The starting design is a 65-residue minibinder that lays two helices against its target, a NIF system FeS cluster assembly NifU C-terminal domain-containing protein from Hyphomicrobiales.

Target sequence: MTTLDSGGCPRSEGSSASEAETMRLILQAIAEARPGIQADGGDIEFLGLRGHRVEVRLTGKCLTCALAGQTLGAIRRRLMEALDQPVMVVPIME

Starting design: SPESEANAARAKELIEIIEKKLKELGKEIAERFKKGDRKFVEENRAEAEQLAAYKRFLRAIVRAV

Predicted starting complex, target first:
């Protein structure tokens, strides 16, 4: 009989716990970037994570402005620092 | 539509800018690779890949017109 208490069992240290933290960091980075894009009449939405590709949807007037490209790069750099692994932020058409 | 055409025109301008930057990055990456500057090469290859992904998005905007 183990002596472990049954309290909250930590999730395994496998990919689901790491994926949840990765998702949190991605959503946070996108949320921090949204006000700047929204001020220019656009928006950015997280679509999913596929491998090291963070897929997003860009909408609105600033799809093709320098701010959009700068914002994608800024999110990428922030996530590379936080995750210490390769990452790309890829805008998806529909 | 007028909006789609305006987006395509801006996208074409940005594509040209990005292609010039990618060419410059490629030259710099090749030179630093010869010198063994691995950190520079890794960081700037990642930046180049990010720019290329945005360029593909811009090309899709141009095609949609």
């Amino acid at each position: 009989m183990t002596t472990l208490d049954s309290g909250g069992c930590p999730r395994s240290e496998g990919s689901s716990a790491s994926e949840a933290e990765t998702m949190r960091l991605i959503l946070q980075a996108i949320a921090e970037a949204r006000p700047g894009i929204q001020a220019d009449g656009g928006d950015i939405e997280f679509l999913g994570l596929r491998g090291h590709r963070v897929e997003v949807r860009l909408t609105g007037k600033c799809l093709t402005c320098a701010l959009a490209g700068q914002t994608l790069g800024a999110i990428r750099r922030r996530l590379m620092e936080a995750l210490d692994q390769p990452v790309m932020v890829v805008p998806i058409m529909e | 539509s007028p909006e789609s055409e305006a987006n395509a025109a801006r996208a074409k301008e940005l594509i040209e800018i990005i292609e010039k930057k990618l060419k410059e990055l490629g030259k710099e990456i090749a030179e630093r690779f010869k010198k063994g500057d691995r950190k520079f090469v890794e960081e700037n290859r990642a930046e180049a890949e990010q720019l290329a992904a945005y360029k593909r998005f811009l090309r899709a905007i141009v095609r949609a017109v």

From the binder's first helix, R10, A11 and L14 meet the target loop around T64. The second helix covers more ground: Q50 reaches the target's strand at V89, Y54 lies against target A68, G69 and L72, and F57 sits in a hydrophobic patch that includes target L63, P91 and M93.

All structures here are computed, and every change in binding is a model's estimate rather than a measurement. Each mutant is made from, and compared with, the incumbent, the best design so far.

## Mutant 1: R10L

What's the binding verdict on R10L? Unfavorable: predicted binding is far weaker. In the incumbent, R10 on the first helix hydrogen-bonds to target T64. Leucine has no polar side-chain group to do this, and the mutant cannot be placed reliably on the target. Losing that bond is a plausible cause, and R10 stays.

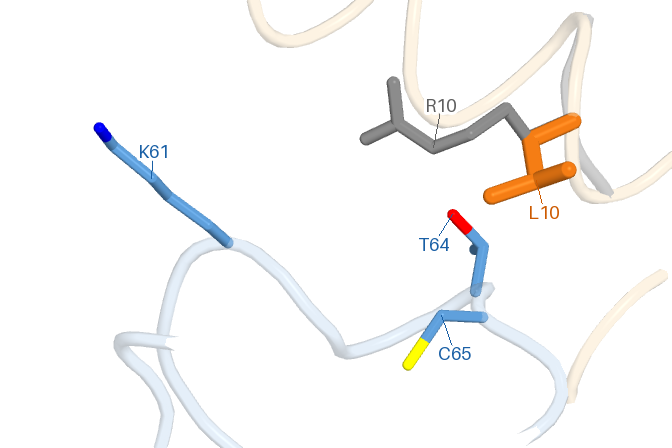
R10L laid onto the earlier design's pose, with the old side chain in gray, the new one in orange, and target K61, T64 and C65 in blue. The close-ups each come from a single predicted structure, whose polar contacts are dashed; the description keeps to bonds found in a majority of the models.

## Mutant 2: N7Q

True or false: N7Q changes binding very little? False; predicted binding improves. On the first helix, N7 only grazes target K61, L63 and T64, whereas Q7 rests against T64. Glutamine carries the same amide one carbon farther out, which probably gives it the reach. Elsewhere, binder E47 gains a salt bridge to target R76, and binder I61 meets target L63. N7Q is carried forward.

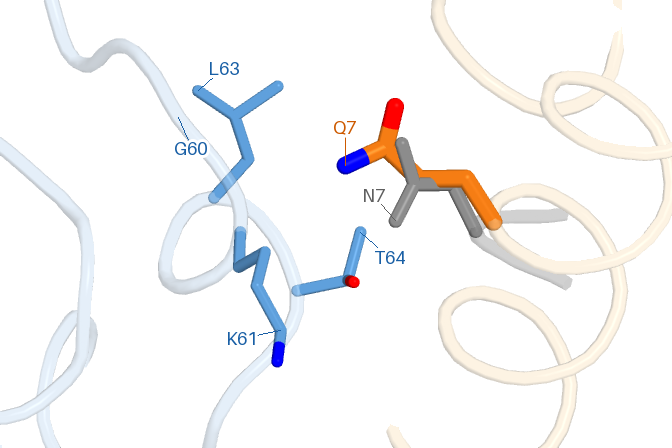
N7Q beside target G60, K61, L63 and T64.

## Mutant 3: E43S/E47D

Does binding rise after E43S/E47D? Yes, it is predicted to rise. Both positions lie on the second helix. E43 has no lasting contact with the target, and S43 just brushes target R77. The shorter D47 keeps the salt bridges that E47 makes with target R76 and R77, so an acid still faces this basic patch. The contacts do not explain the gain, and neither substitution can be credited alone. Both join the incumbent.

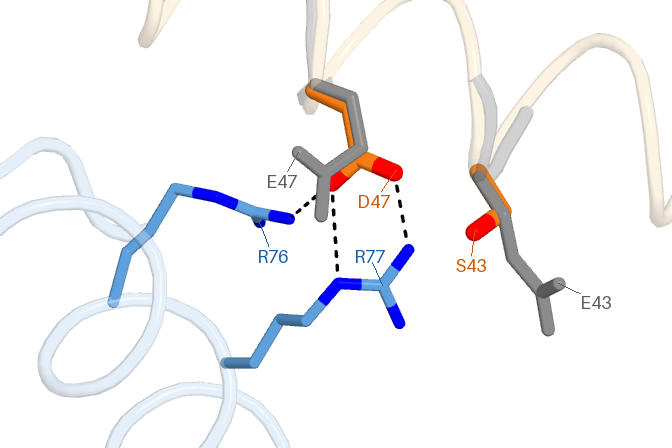
E43S/E47D with target R76 and R77.

## Mutant 4: A11S

Does the A11S mutant lose affinity for the target? Yes, computed affinity drops. Alanine and serine both make only glancing contact with target T64 from the first helix, so the contacts offer no explanation. Serine's lower preference for helices may play a part. A11 is retained.

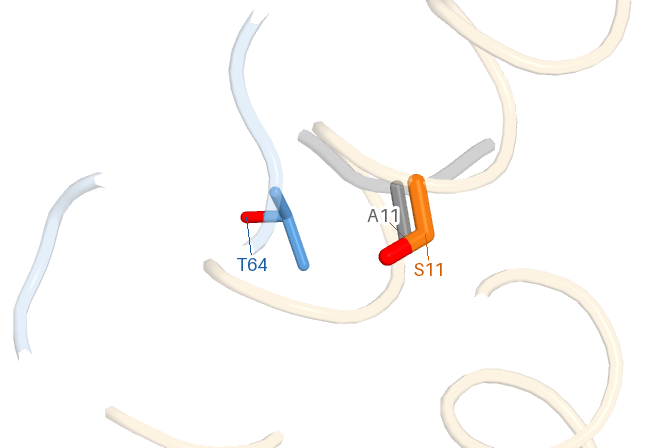
A11S next to target T64.

## Mutant 5: L58Y

Would L58Y bind better or worse than the incumbent? Worse, according to the prediction. Binder L58, on the second helix, leans on target T64, as does the tyrosine. Binder Q7, Q50 and A53 pick up contacts, but binder L14 leaves target C65 and A66, and binder D47 loses its salt bridge to target R77. The bulky ring seems to shift how the whole binder sits, and the leucine stays.

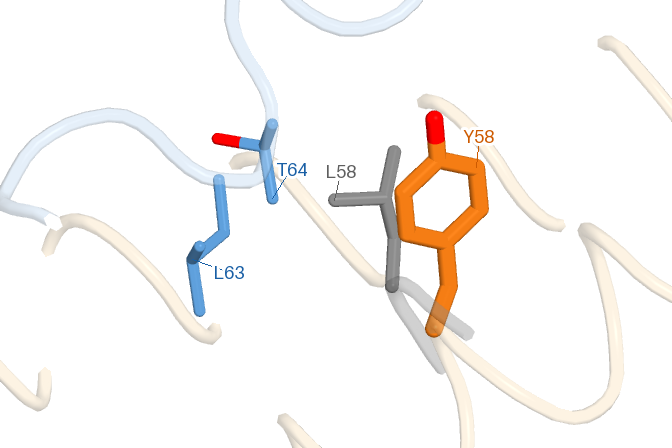
L58Y with target L63 and T64.

## Mutant 6: A11L

Is A11L an upgrade? No, it is a large predicted downgrade. Leucine presses against target T64, which alanine only skims. However, binder Q7 loses its packing against target L63, and binder Y54 loses its hydrogen bond to that residue's backbone. The extra bulk may push the target loop out of its fit with both helices. The incumbent stands.

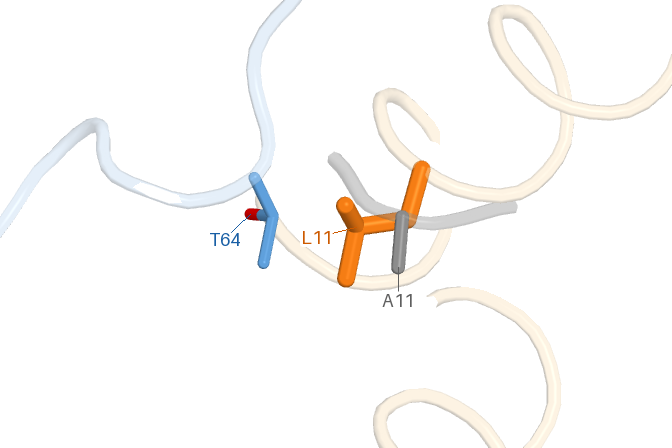
A11L beside target T64.

## Mutant 7: Q50V/F57K

What's the verdict on Q50V/F57K? Unfavorable: modelled binding is much weaker. In the incumbent, Q50 lies against target R76 and V89 and hydrogen-bonds to the V89 backbone, while F57 nestles among target L58, L63, P91 and M93. The mutant has no dependable binding arrangement. Valine cannot make the side-chain hydrogen bond, and lysine brings a charge to a hydrophobic patch, so either or both could be responsible. Neither is kept.

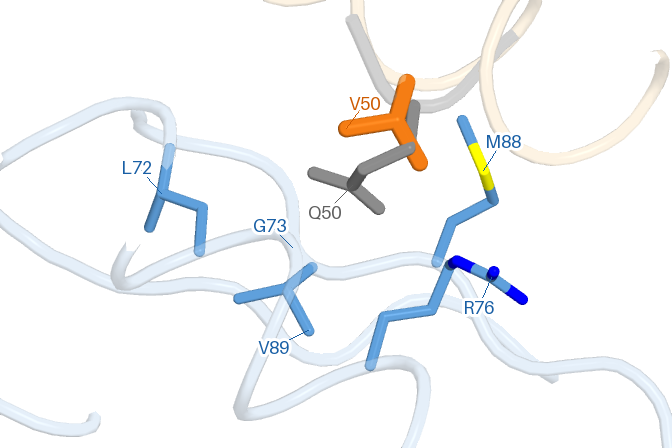
Q50V laid onto the earlier design's pose, with target L72, G73, R76, M88 and V89.

## Mutant 8: A53I

True or false: A53I makes little difference to binding? False; binding is predicted to improve. From the second helix, A53 scarcely reaches target M88 and P91. Isoleucine settles onto M88 and V90 of the target's strand, and its larger nonpolar side chain probably covers hydrophobic surface that alanine leaves open. This mutant becomes the incumbent.

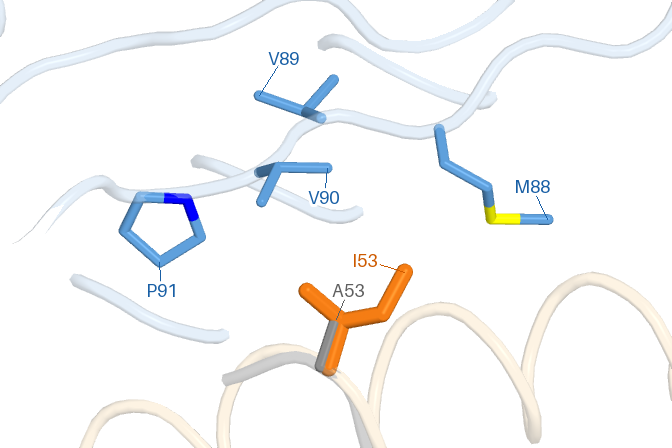
A53I with target M88, V89, V90 and P91.

## Mutant 9: Q50M

Does binding rise with Q50M? No, predicted binding falls sharply. The incumbent's Q50 touches target R76, M88 and V89 and hydrogen-bonds to the V89 backbone. Methionine has a similar length but lacks the amide, and the mutant's position on the target is uncertain. This suggests that filling the space is not enough when the partner is a polar backbone group. Q50 remains.

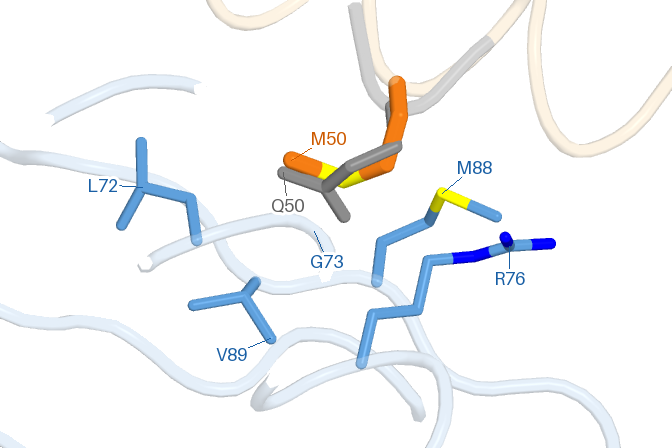
Q50M near target L72, G73, R76, M88 and V89.

## Mutant 10: Q50Y

Does Q50Y cost affinity? Yes, a great deal of predicted affinity is lost. Glutamine's fit between target R76 and the strand gives way to a complex that cannot be modelled with confidence. Tyrosine can form hydrogen bonds, but its hydroxyl sits at the end of a rigid ring, probably poorly placed for the backbone of target V89. The substitution is dropped.

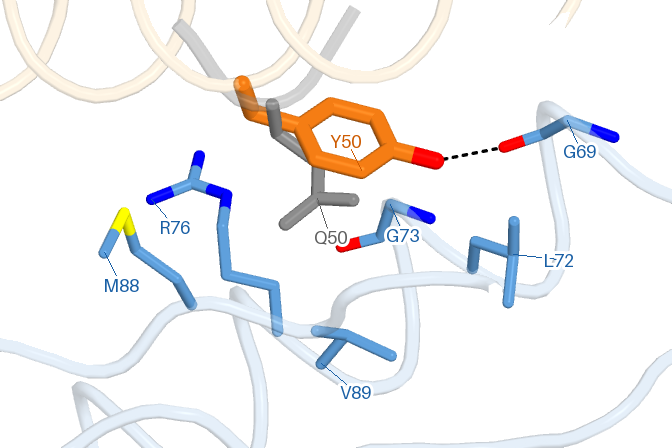
Q50Y among target G69, L72, G73, R76, M88 and V89.

## Mutant 11: Q50E

Would Q50E bind better or worse than the incumbent? It is expected to bind far worse. Glutamate keeps contact with target R76 and V89, including a backbone hydrogen bond, but no longer meets M88. Binder Q7 and I61 both lose contact with target L63, and binder R56 comes close to the likewise positive target R53. Since the shape hardly changes, the likely problem is putting a charge against the strand, even with an arginine nearby. Glutamine is kept.

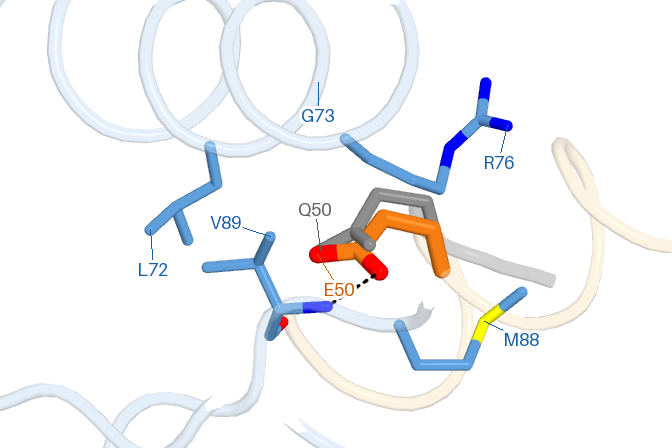
Q50E with target L72, G73, R76, M88 and V89.

## Mutant 12: L58F

Is L58F an upgrade? No, the prediction is a steep downgrade. Phenylalanine keeps leucine's contact with target T64 and adds target L67, while binder R10, Q50 and Y54 also gain contacts. Yet the losses seen with tyrosine recur: binder L14 parts from target C65 and A66, and the salt bridge from binder D47 to target R77 breaks. An aromatic ring here appears to unsettle more than it adds, so leucine holds its place.

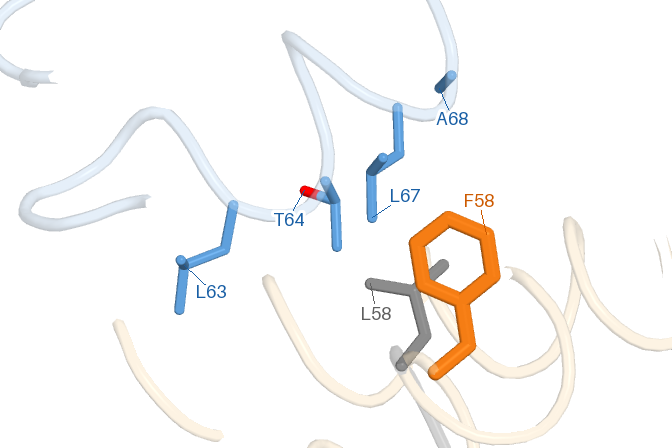
L58F beside target L63, T64, L67 and A68.

## Mutant 13: E49R

What's the binding verdict on E49R? Indifferent: no real change is predicted. On the second helix, glutamate and arginine both lie against target M88. That contact probably uses the carbon stretch of each side chain, which would explain why reversing the charge matters so little. The incumbent keeps E49.

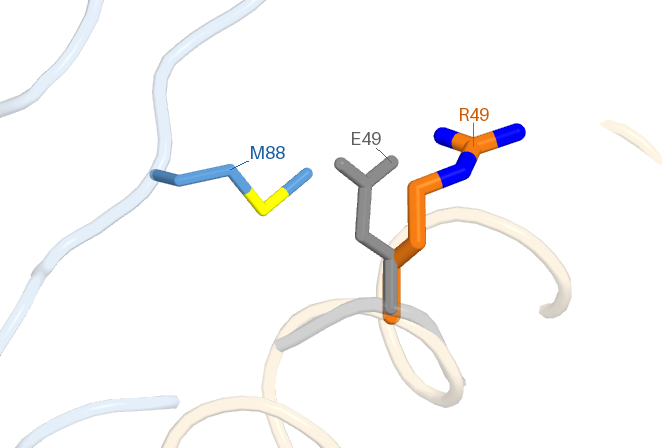
E49R next to target M88.

## Mutant 14: F57I

True or false: F57I leaves binding nearly unchanged? False; modelled binding deteriorates. Isoleucine still touches target L63, P91 and M93, but misses target L58, which phenylalanine reaches. On the first helix, Q7 also loses its packing with target L63, and L14 with target C65 and A66. The patch seems to need the ring's size and shape as well as its hydrophobicity. F57 stays.

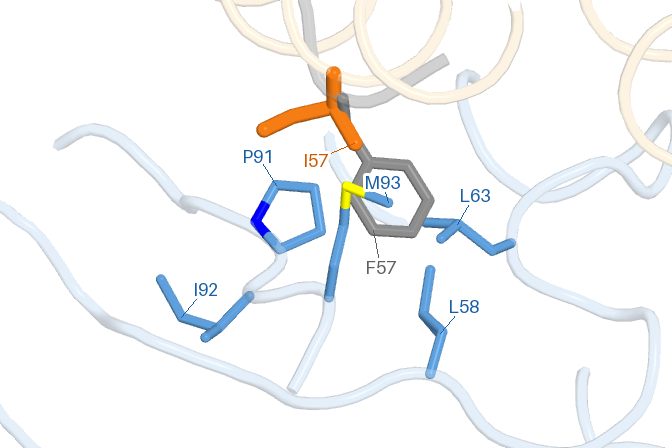
F57I with target L58, L63, P91, I92 and M93.

## Mutant 15: Y54F

Does binding rise after Y54F? No, it stays flat in the prediction. Removing the hydroxyl eliminates the hydrogen bonds to the backbone of target L63 and C65, but the ring still covers target A68, G69 and L72. Small alanine and glycine residues leave a flat helix surface well suited to a ring, and that packing seems to matter more than the bonds. With nothing gained, Y54 is retained.

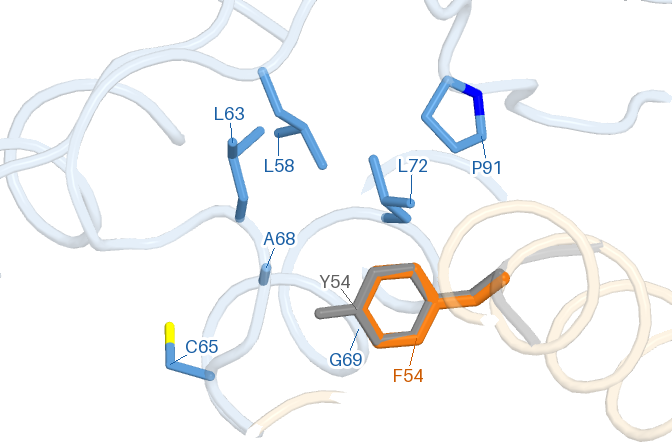
Y54F among target L63, C65, A68, G69 and L72.

## Mutant 16: Y54N

Does the Y54N mutant lose affinity? Yes, the computed loss is large. Asparagine gives up both the backbone hydrogen bonds and the packing on target A68, G69 and L72, touching target L67 instead. Other contacts rearrange: some form, but binder Q7 no longer packs against target T64, and binder R10 loses its hydrogen bond there. Set beside Y54F, this points to the ring as the essential part. The incumbent is unchanged.

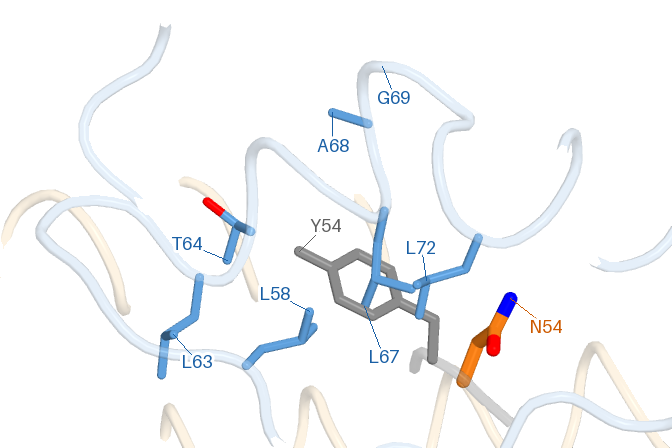
Y54N with target L63, T64, L67, A68, G69 and L72.

## Mutant 17: R10Q

Would R10Q bind better or worse than the incumbent? Neither; predicted binding is about the same. Glutamine preserves arginine's hydrogen bond to target T64, and binder A11 now rests on that threonine too. Together with R10L, this suggests that the position needs a hydrogen-bonding group but can do without a positive charge. R10 stays in place.

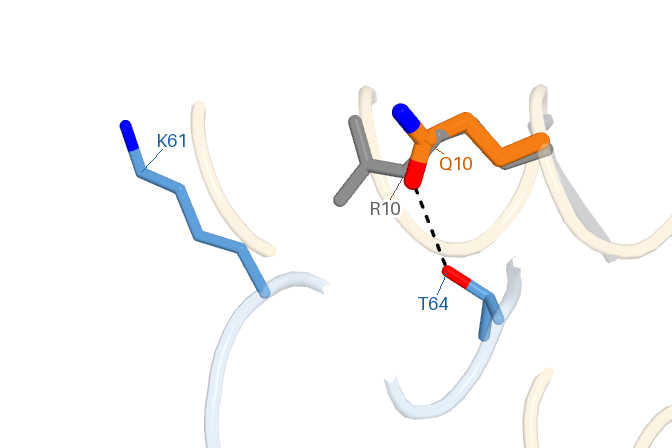
R10Q beside target K61 and T64.

## Mutant 18: R10A/F57L

Is R10A/F57L an upgrade? No, it is modelled as a major downgrade, and no trustworthy placement emerges. Alanine cannot supply R10's hydrogen bond to target T64, and leucine offers less surface than F57 to target L58, L63, P91 and M93. Earlier mutants make both substitutions suspect, but their effects cannot be separated here. Neither is adopted.

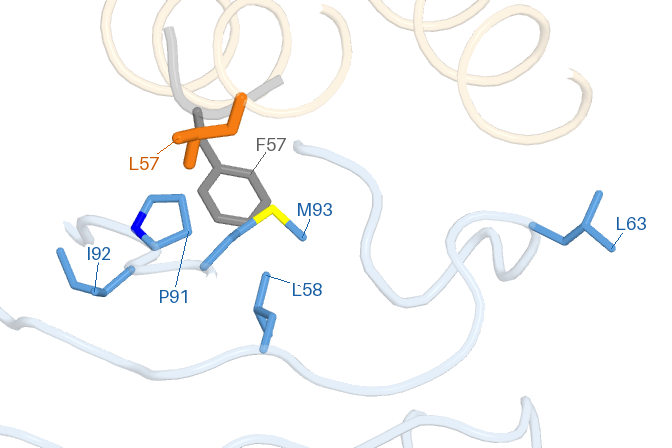
F57L with target L58, L63, P91, I92 and M93.

## Mutant 19: L58Y with I53 present

What's the verdict on L58Y now that the incumbent carries I53? Unfavorable: expected binding is far weaker. Tyrosine keeps leucine's contact with target T64, and new polar contacts appear, including a salt bridge from binder E49 to target R53. Once again, though, binder L14 comes away from target C65 and A66, and binder D47 loses its bridge to target R77. The repeated pattern suggests that the ring displaces the binder, and the substitution is set aside.

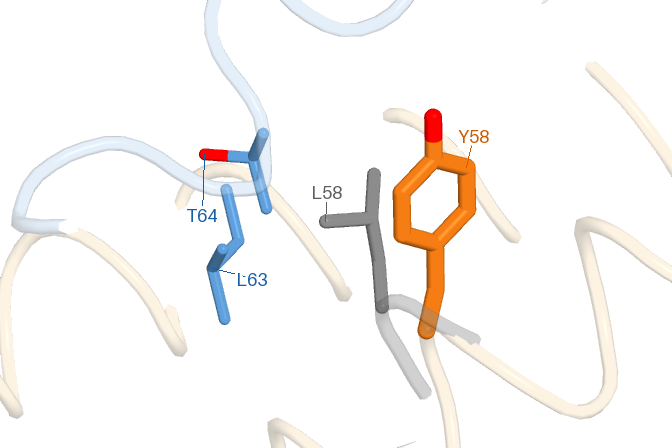
L58Y next to target L63 and T64.

## The resulting design

The best design carries N7Q/E43S/E47D/A53I and is predicted to bind far better than the start, with a confidently modelled interface.

Final sequence: SPESEAQAARAKELIEIIEKKLKELGKEIAERFKKGDRKFVESNRADAEQLAIYKRFLRAIVRAV

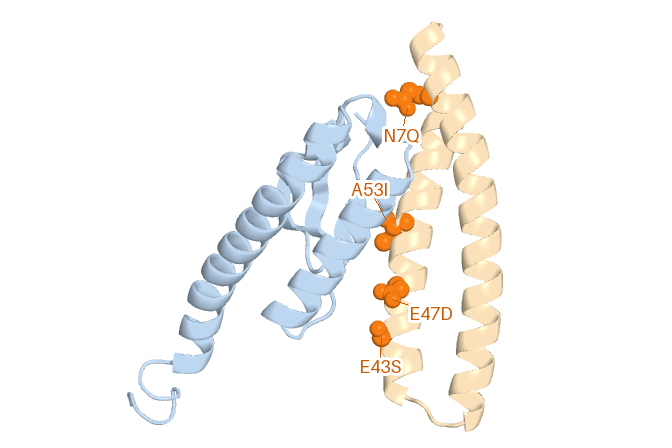
The whole final complex, with the target in pale blue, the binder in pale orange, and side chains that differ from the start as orange spheres.

## What does this target want from a binder?

On the binder's second helix, the predictions favor glutamine at 50, offering a neutral amide to the backbone of target V89; methionine, tyrosine and glutamate all fare far worse. They favor an aromatic ring at 54, tyrosine or phenylalanine, over target A68, G69 and L72. Phenylalanine at 57 suits the hydrophobic patch around target L63 and P91, and isoleucine at 53 covers target M88 and V90. An acid at 47 pairs with target R76 and R77, with aspartate favored when introduced together with serine at 43. Position 49 accepts either charge.

On the first helix, the predictions favor long polar side chains that reach target T64: glutamine at 7, and arginine or glutamine at 10. Close to the same loop, they prefer alanine at 11 over serine or leucine, and leucine at binder position 58 over aromatic rings, which cost binder L14 its contact with target C65 and A66. Added bulk at 11 or 58 is best avoided, since predicted binding weakens even where new contacts form.